The target is anhydro-N-acetylmuramic acid kinase from Alphaproteobacteria, and the sequence used here may represent a single domain of it.

Target sequence: MQTIILECGSVRLVPFMPTDIHLVKDLHSDPYGNRCTEYSTNCTVVDAEELVRSAQQNQDDLGFAKWKAVSSDGAFLGWAGFTPVSETSEISLNYCLRLDVLDQDPDLPKRLCAALSDWFFENTYFSHLVAVVRTDNRTMREVVKGNGFYHRESKVIEGMQADVFQLLSPSMQSYLMSA

The site spans helices, strands and loops, and offers both nonpolar side chains and exposed backbone groups. The binder is a 94-residue minibinder that meets this surface with its third and fourth helices.

Starting binder sequence: SRALEEVIEGYRRAKAEIVESGNLSADNLIRLIERFHSRLKERVGIDSEDALEHFVDNLEAVAGFGSERRRLEAIGILNDFLVFPEELLRRRRQ

In silico complex, binder last:
Amino acid sequence: MQTIILECGSVRLVPFMPTDIHLVKDLHSDPYGNRCTEYSTNCTVVDAEELVRSAQQNQDDLGFAKWKAVSSDGAFLGWAGFTPVSETSEISLNYCLRLDVLDQDPDLPKRLCAALSDWFFENTYFSHLVAVVRTDNRTMREVVKGNGFYHRESKVIEGMQADVFQLLSPSMQSYLMSA
Amino acid sequence: SRALEEVIEGYRRAKAEIVESGNLSADNLIRLIERFHSRLKERVGIDSEDALEHFVDNLEAVAGFGSERRRLEAIGILNDFLVFPEELLRRRRQ
């Protein structure tokens, strides 16, 4: 019943539902799966409830959000999508995938980020996208740089050292080169 | 590049003021970006009418419609206007 927002090979992104809270808690409680870019803290049930609630609110209000990632067989893979950065109102790309999924398909994050970036510039009026990456998350840094994001600045966000990477839409990149 | 820095800073202040005020009508936002596009042209020698037309068209599509999606997109376009000048400044410093 859920509308498929985006397909990337056999991966499908769909809106979160309240019944997904325990999937998120389990995903984020795995020490190695807790490498999502926004947090370094252990995930509680309350944290998972807030992620799902916020994603549902963003989907309703904005039409883009963090989305549940599932295989074509319906297996839970993690999540990927977008979150507004409250301080700047920029939109940040992020993902969190199960470790066993990453072990089987190490290039999936790169393909998923490319598909998300394409979707974003095709479906919104934004001309740039950011990725807020913890400085200790080398894997995600390599993924976003491999997708054409470039480092813009480093800053402390909620007590955590982070790098802000930026991707320009194709049209914006064209304007920059003509200057 | 001092002129470029000054125009960027002036835009940041004007953007913050208009966003805080809540006066996010298409007319207000278009006047803002037209004013600062003119300053980039006059003070820095940057003239990209195609980029200005793009931002104006996008603001007309999203500004003043009242939904949270459209409000966020309108602010996003104001942020997007800054990306080109800020990236140019960053590249000149390297």

On the target, the site includes the stretch from Tyr125 to His128, a helical face bearing Met172, Tyr175 and Leu176, and a region around Leu62, Pro84 and Ser89. All structures and binding changes described here are computational predictions, not experimental observations. Each candidate is made from the running best, initially the starting design, and compared with it.

The Glu68Gln mutation is predicted to improve binding relative to the starting design. In the binder's fourth helix, Glu68 rests against target Leu62, whereas Gln68 lies against the neighbouring Asp61. Removing a negative charge near that aspartate plausibly relieves repulsion, although binder Ile75 and Arg91 lose some packing. The mutation is carried forward.

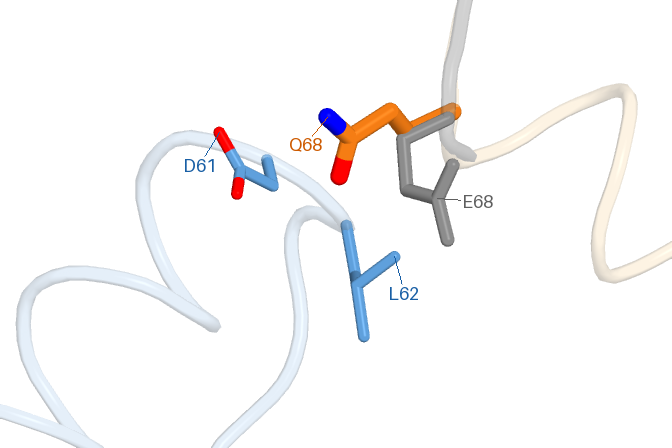
Glu68Gln is shown beside target Asp61 and Leu62, with the old side chain in gray, the new one in orange and target residues in blue. These views use one predicted model apiece and draw its polar contacts as dashes; only those that persist from model to model count as bonds in the text.

Under Leu72His, predicted binding is far worse. In the running best, Leu72 of the fourth helix nestles among target Leu62, Ser89, Ile91 and Phe126, and histidine keeps only the contact with Leu62. A flat, polar ring probably suits this largely hydrophobic patch less well than leucine does. The binder keeps Leu72.

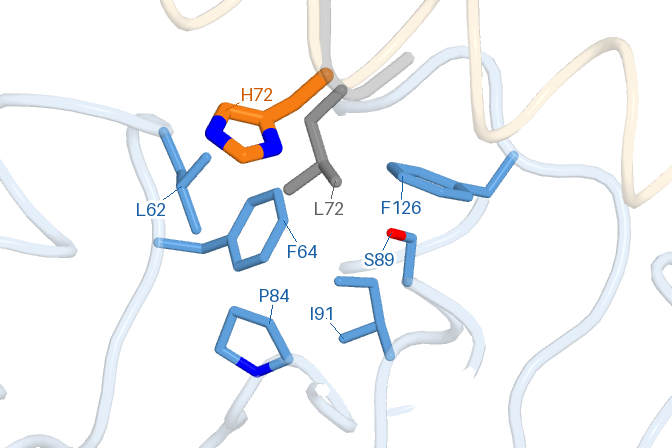
Leu72His is shown with target Leu62, Phe64, Pro84, Ser89, Ile91 and Phe126.

If Asp80Lys is engineered into the binder, the target is expected to find it a far looser partner. Asp80, in the fourth helix, hydrogen-bonds to the backbone of target Ser127 and His128 and to the His128 side chain. The lysine candidate cannot be placed reliably on the target, likely because a long, positively charged donor cannot replace a compact hydrogen-bond acceptor. It is discarded.

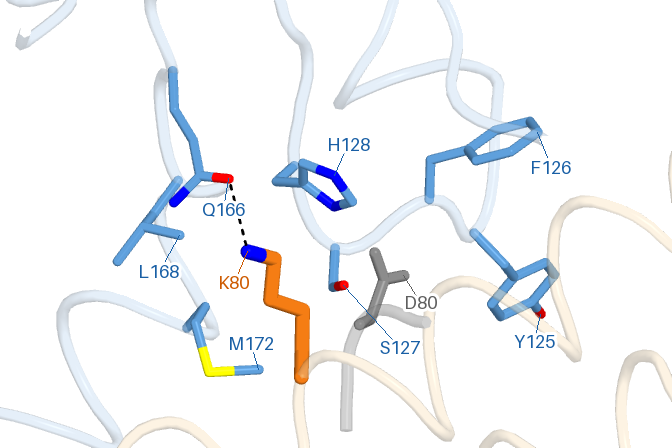
Asp80Lys is shown with target Tyr125 to His128, Gln166, Leu168 and Met172.

The computed effect of Asp80Glu is to reduce binding. Glutamate preserves the hydrogen bonds to target Ser127 and His128 and adds packing against Tyr125 and Phe126, but the binder moves. New hydrogen bonds form elsewhere, while binder Ala61 and Val62 leave target Tyr125. The extra methylene appears to displace the binder, which suggests that length matters here as well as charge. Asp80 stays.

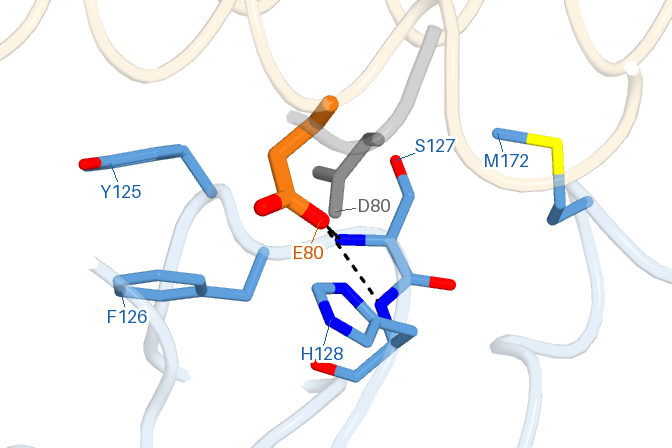
Asp80Glu is shown with target Tyr125 to His128 and Met172.

With Asn58Ile, Asn79Thr and Phe84His together, modelled binding is much worse. In the running best, Asn58 of the third helix touches target Tyr125. In the fourth helix, Asn79 hydrogen-bonds to the backbone of target Thr88, and Phe84 lies against target Leu176 and Ala179. The candidate yields no trustworthy bound arrangement, so the loss cannot be assigned to any one mutation, and none is kept.

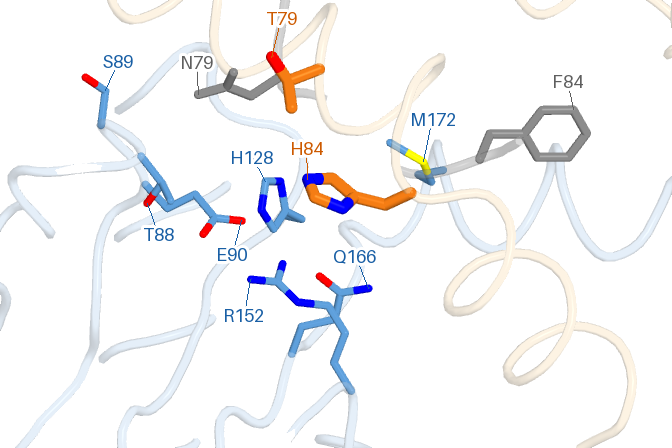
Phe84His and Asn79Thr are overlaid on the earlier design's pose, near target residues including Thr88, His128 and Met172.

Introducing Arg91Ile is predicted to make the binder a tighter partner. Near the end of the fourth helix, Arg91 only grazes target Leu176, whereas isoleucine settles against it, and binder Phe84 gains contact with target Tyr175. A branched hydrocarbon is probably a better neighbour for leucine than a flexible, charged side chain. This candidate becomes the running best.

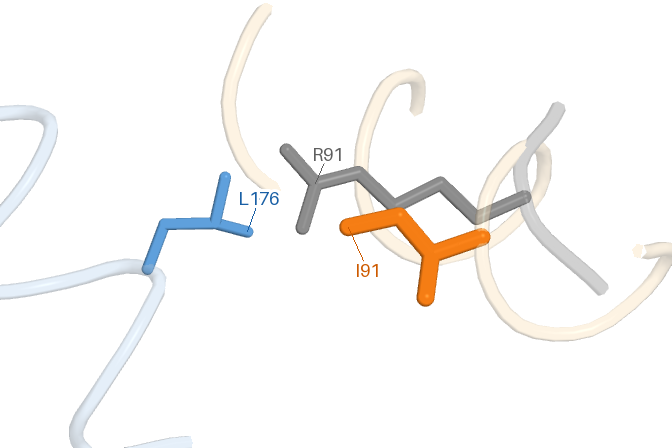
Arg91Ile is shown beside target Leu176.

Relative to that design, Glu73Asp reduces predicted binding. Glu73, in the fourth helix, hydrogen-bonds to the backbone of target Tyr125 and lies against Tyr125 and Phe126, while the shorter aspartate hardly reaches either. One reading is that aspartate leaves a charge beside this aromatic loop without useful contacts to compensate. The mutation is dropped.

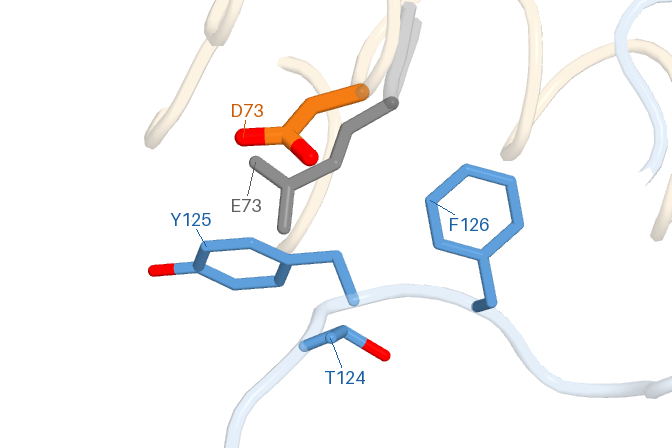
Glu73Asp is shown with target Thr124, Tyr125 and Phe126.

Under Phe55His, computed binding is far worse. From the third helix, Phe55 presses against target Met172, but histidine makes only glancing contact with Met172 and Ser127. Binder Leu72 also loses target Phe126. Methionine pairs well with nonpolar aromatic rings, and the smaller, more polar imidazole seems a poor substitute. Phe55 is retained.

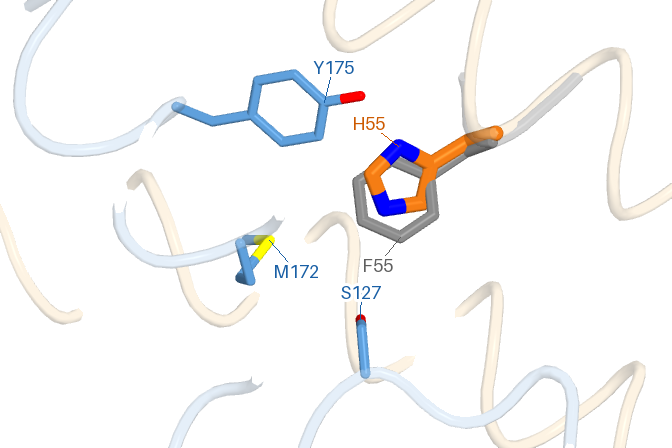
Phe55His is shown with target Ser127, Met172 and Tyr175.

If Asn58Lys, Asn79Leu and Ile91Phe are introduced together, the binder is expected to be a much looser partner. The original residues contact target Tyr125, Thr88 and Leu176, respectively, and no dependable complex emerges with their replacements. A leucine side chain cannot reproduce the hydrogen bond from binder Asn79, but the added charge at position 58 or the bulk at position 91 could also be responsible. The running best is unchanged.

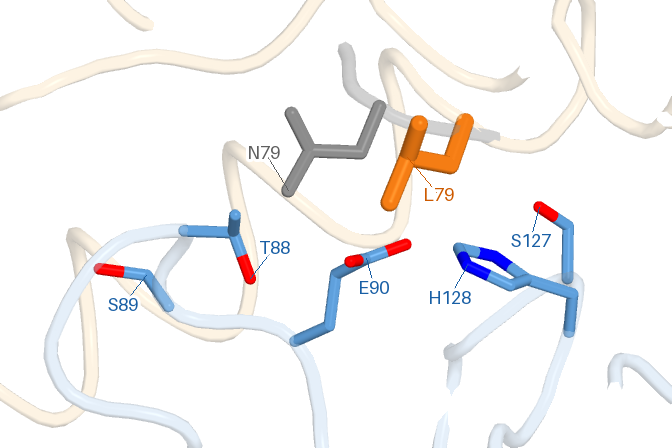
Asn79Leu is shown with target Thr88, Ser89, Glu90, Ser127 and His128.

The Phe84Thr candidate sharply reduces modelled binding. In the running best, binder Phe84 spans target Met172, Tyr175, Leu176 and Ala179, whereas threonine only brushes Met172 and Leu176. The small, polar side chain presumably leaves this hydrophobic face uncovered. The phenylalanine stays.

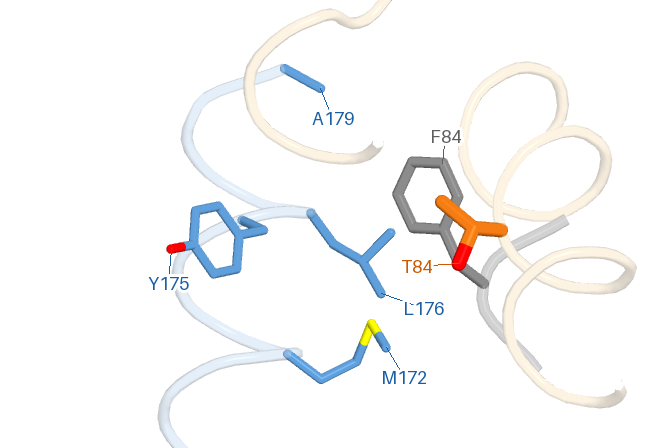
Phe84Thr is shown with target Met172, Tyr175, Leu176 and Ala179.

With Val62Ile, Ser67Glu and Glu73Thr combined, predicted binding is better. Binder Ile62, in the third helix, lies against target Tyr125 as valine does, and position 67 has no persistent target contact before or after. Binder Thr73 gives up the hydrogen bond to the target's Tyr125 backbone but, unlike aspartate, stays against Phe126.

Elsewhere, binder Asn58 gains a hydrogen bond to that backbone, binder Phe65 meets target Tyr125, and binder Ile75 returns to target Ser89, while binder Arg69 loses target Phe64 and Asn123. A closer fit around the tyrosine may explain the gain, although no single mutation can be credited. All three are carried forward.

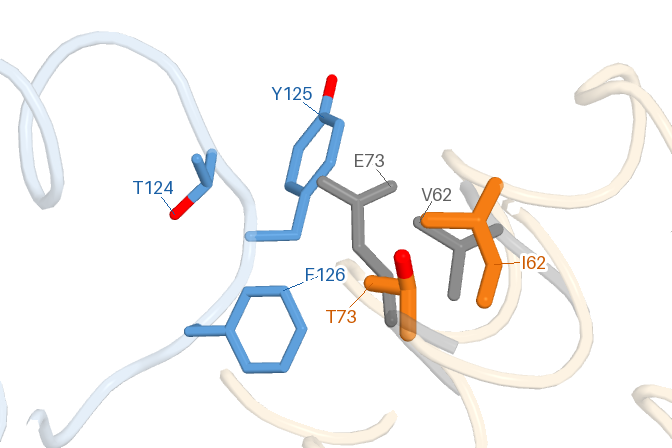
Glu73Thr and Val62Ile are shown with target Thr124, Tyr125 and Phe126.

If Leu88Val is added, the target is predicted to find the binder an essentially unchanged partner. Leu88, in the fourth helix, touches target Leu176 and Ala179, and the shorter valine scarcely reaches them. These contacts apparently contribute little. The running best keeps Leu88.

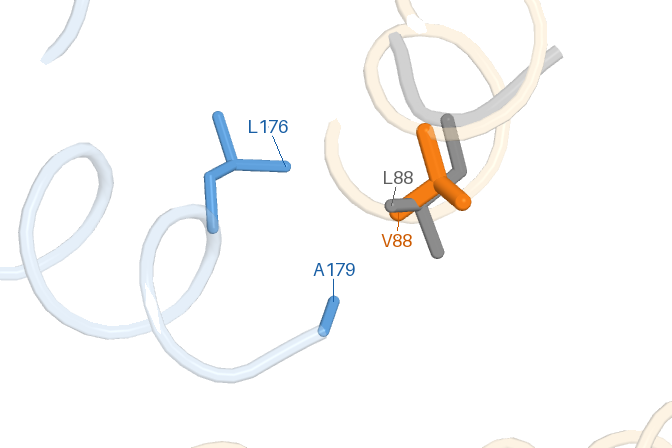
Leu88Val is shown beside target Leu176 and Ala179.

The predicted effect of Ala61Leu is a large reduction in binding. Both residues contact target Tyr125 from the third helix. With leucine, however, binder Asn58 loses its hydrogen bond to the Tyr125 backbone, and binder Leu72 and Thr73 lose target Pro84 and Phe126, respectively. The larger side chain probably crowds the tyrosine and disturbs the surrounding fit. Ala61 is retained.

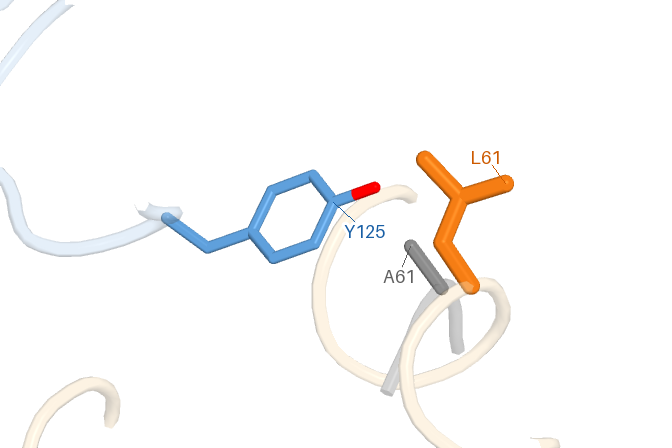
Ala61Leu is shown beside target Tyr125.

Under Phe65Asn, modelled binding is far worse. Phe65, in the loop between the binder's third and fourth helices, rests on target Tyr125, whereas asparagine makes no lasting contact with the target. Binder Phe55, Leu72 and Thr73 also lose packing. The phenyl ring may both cover the tyrosine and steady the adjoining helices. The mutation is not kept.

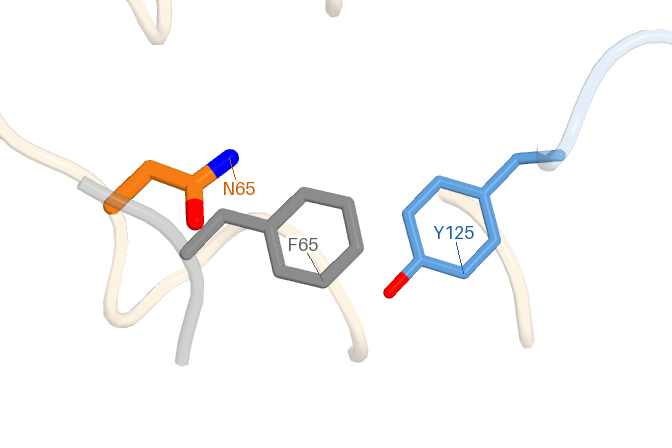
Phe65Asn is shown beside target Tyr125.

Engineering in Phe55Gln, Ile77Val and Phe84Glu is expected to give a far looser partner. In the running best, both binder phenylalanines contact target Met172, with Phe84 also reaching Tyr175 and Leu176, while binder Ile77 only skims target Tyr125. The candidate's placement is too uncertain for new contacts to be read. The outcome agrees with the earlier polar substitutions at positions 55 and 84, but says nothing separate about Ile77Val. All three are discarded.

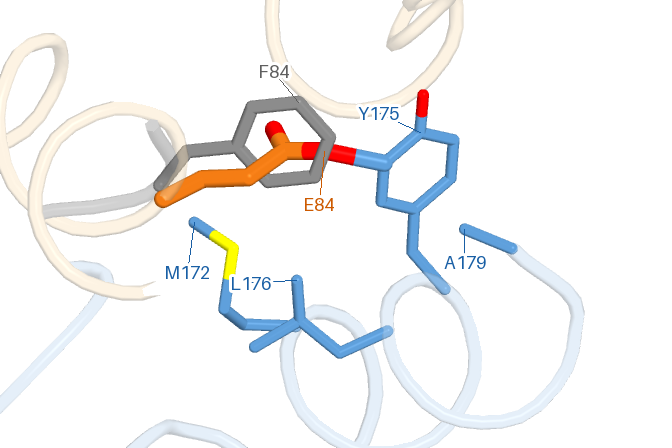
Phe84Glu is shown with target Met172, Tyr175, Leu176 and Ala179.

Together, Asn58Ala, Ala61Arg and Arg69Gln greatly reduce computed binding. Binder Ala58 and Arg61 still touch target Tyr125, but the hydrogen bond from position 58 is gone. Binder Gln69 lies against target Asp61, giving up the arginine's packing and hydrogen bond with target Leu62, and binder Leu72 loses target Pro84, Ile91 and Phe126. Lost hydrogen bonds and crowding at position 61 may both contribute, and the candidate is set aside.

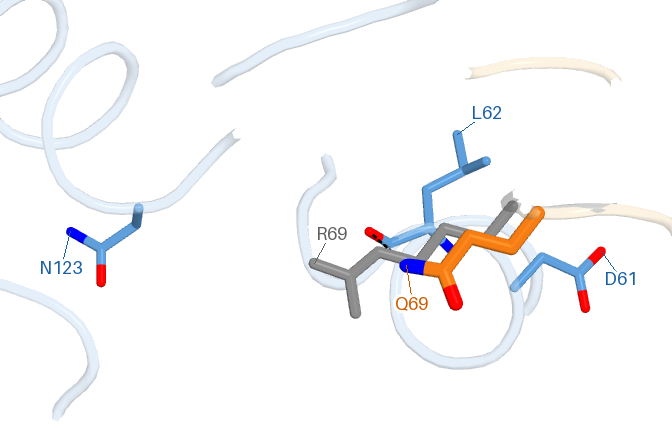
Arg69Gln is shown with target Asp61, Leu62 and Asn123.

The best design overall carries Val62Ile, Ser67Glu, Glu68Gln, Glu73Thr and Arg91Ile. Its predicted binding is far better than that of the starting design, and its interface is modelled with confidence.

Final binder sequence: SRALEEVIEGYRRAKAEIVESGNLSADNLIRLIERFHSRLKERVGIDSEDALEHFVDNLEAIAGFGEQRRRLTAIGILNDFLVFPEELLRIRRQ

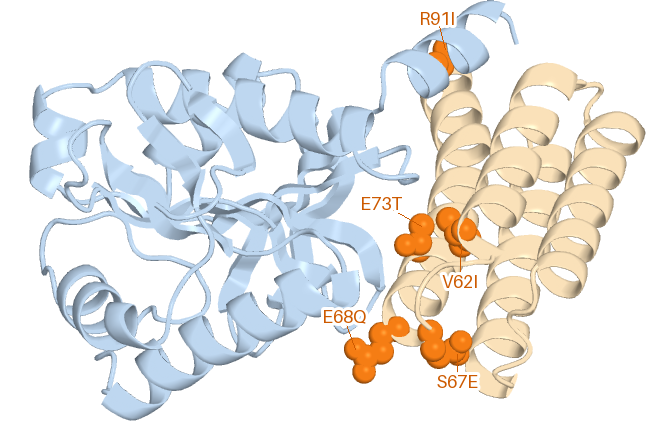
The whole final complex is shown with the target in pale blue, the binder in pale orange and the side chains that differ from the start as orange spheres.

The predictions favor a binder that combines a precise polar anchor with well-fitted hydrophobic contacts. The anchor is binder Asp80, whose short carboxylate engages target Ser127 and His128. Binder Phe55 and Phe84 supply large nonpolar rings for the helical face around target Met172, and binder Leu72 fills the patch formed by target Leu62, Ile91 and Phe126. Around target Tyr125, the favored binder has a small Ala61 and an aromatic Phe65, accompanied by Ile62 and Thr73, which are supported only as part of a combination. Binder Asn58, Arg69 and Asn79 hydrogen-bond to the target backbone and appear worth preserving, although none is tested alone.

Toward the edges, the predictions prefer neutral glutamine at binder position 68, near target Asp61, and isoleucine over arginine at binder position 91, although its packing against target Leu176 is not evident in the final model. Binder position 88 tolerates leucine or valine. The changes they disfavor are a longer or positive side chain at binder position 80, more polar replacements at 55, 65, 72 or 84, aspartate at 73, and added bulk at 61.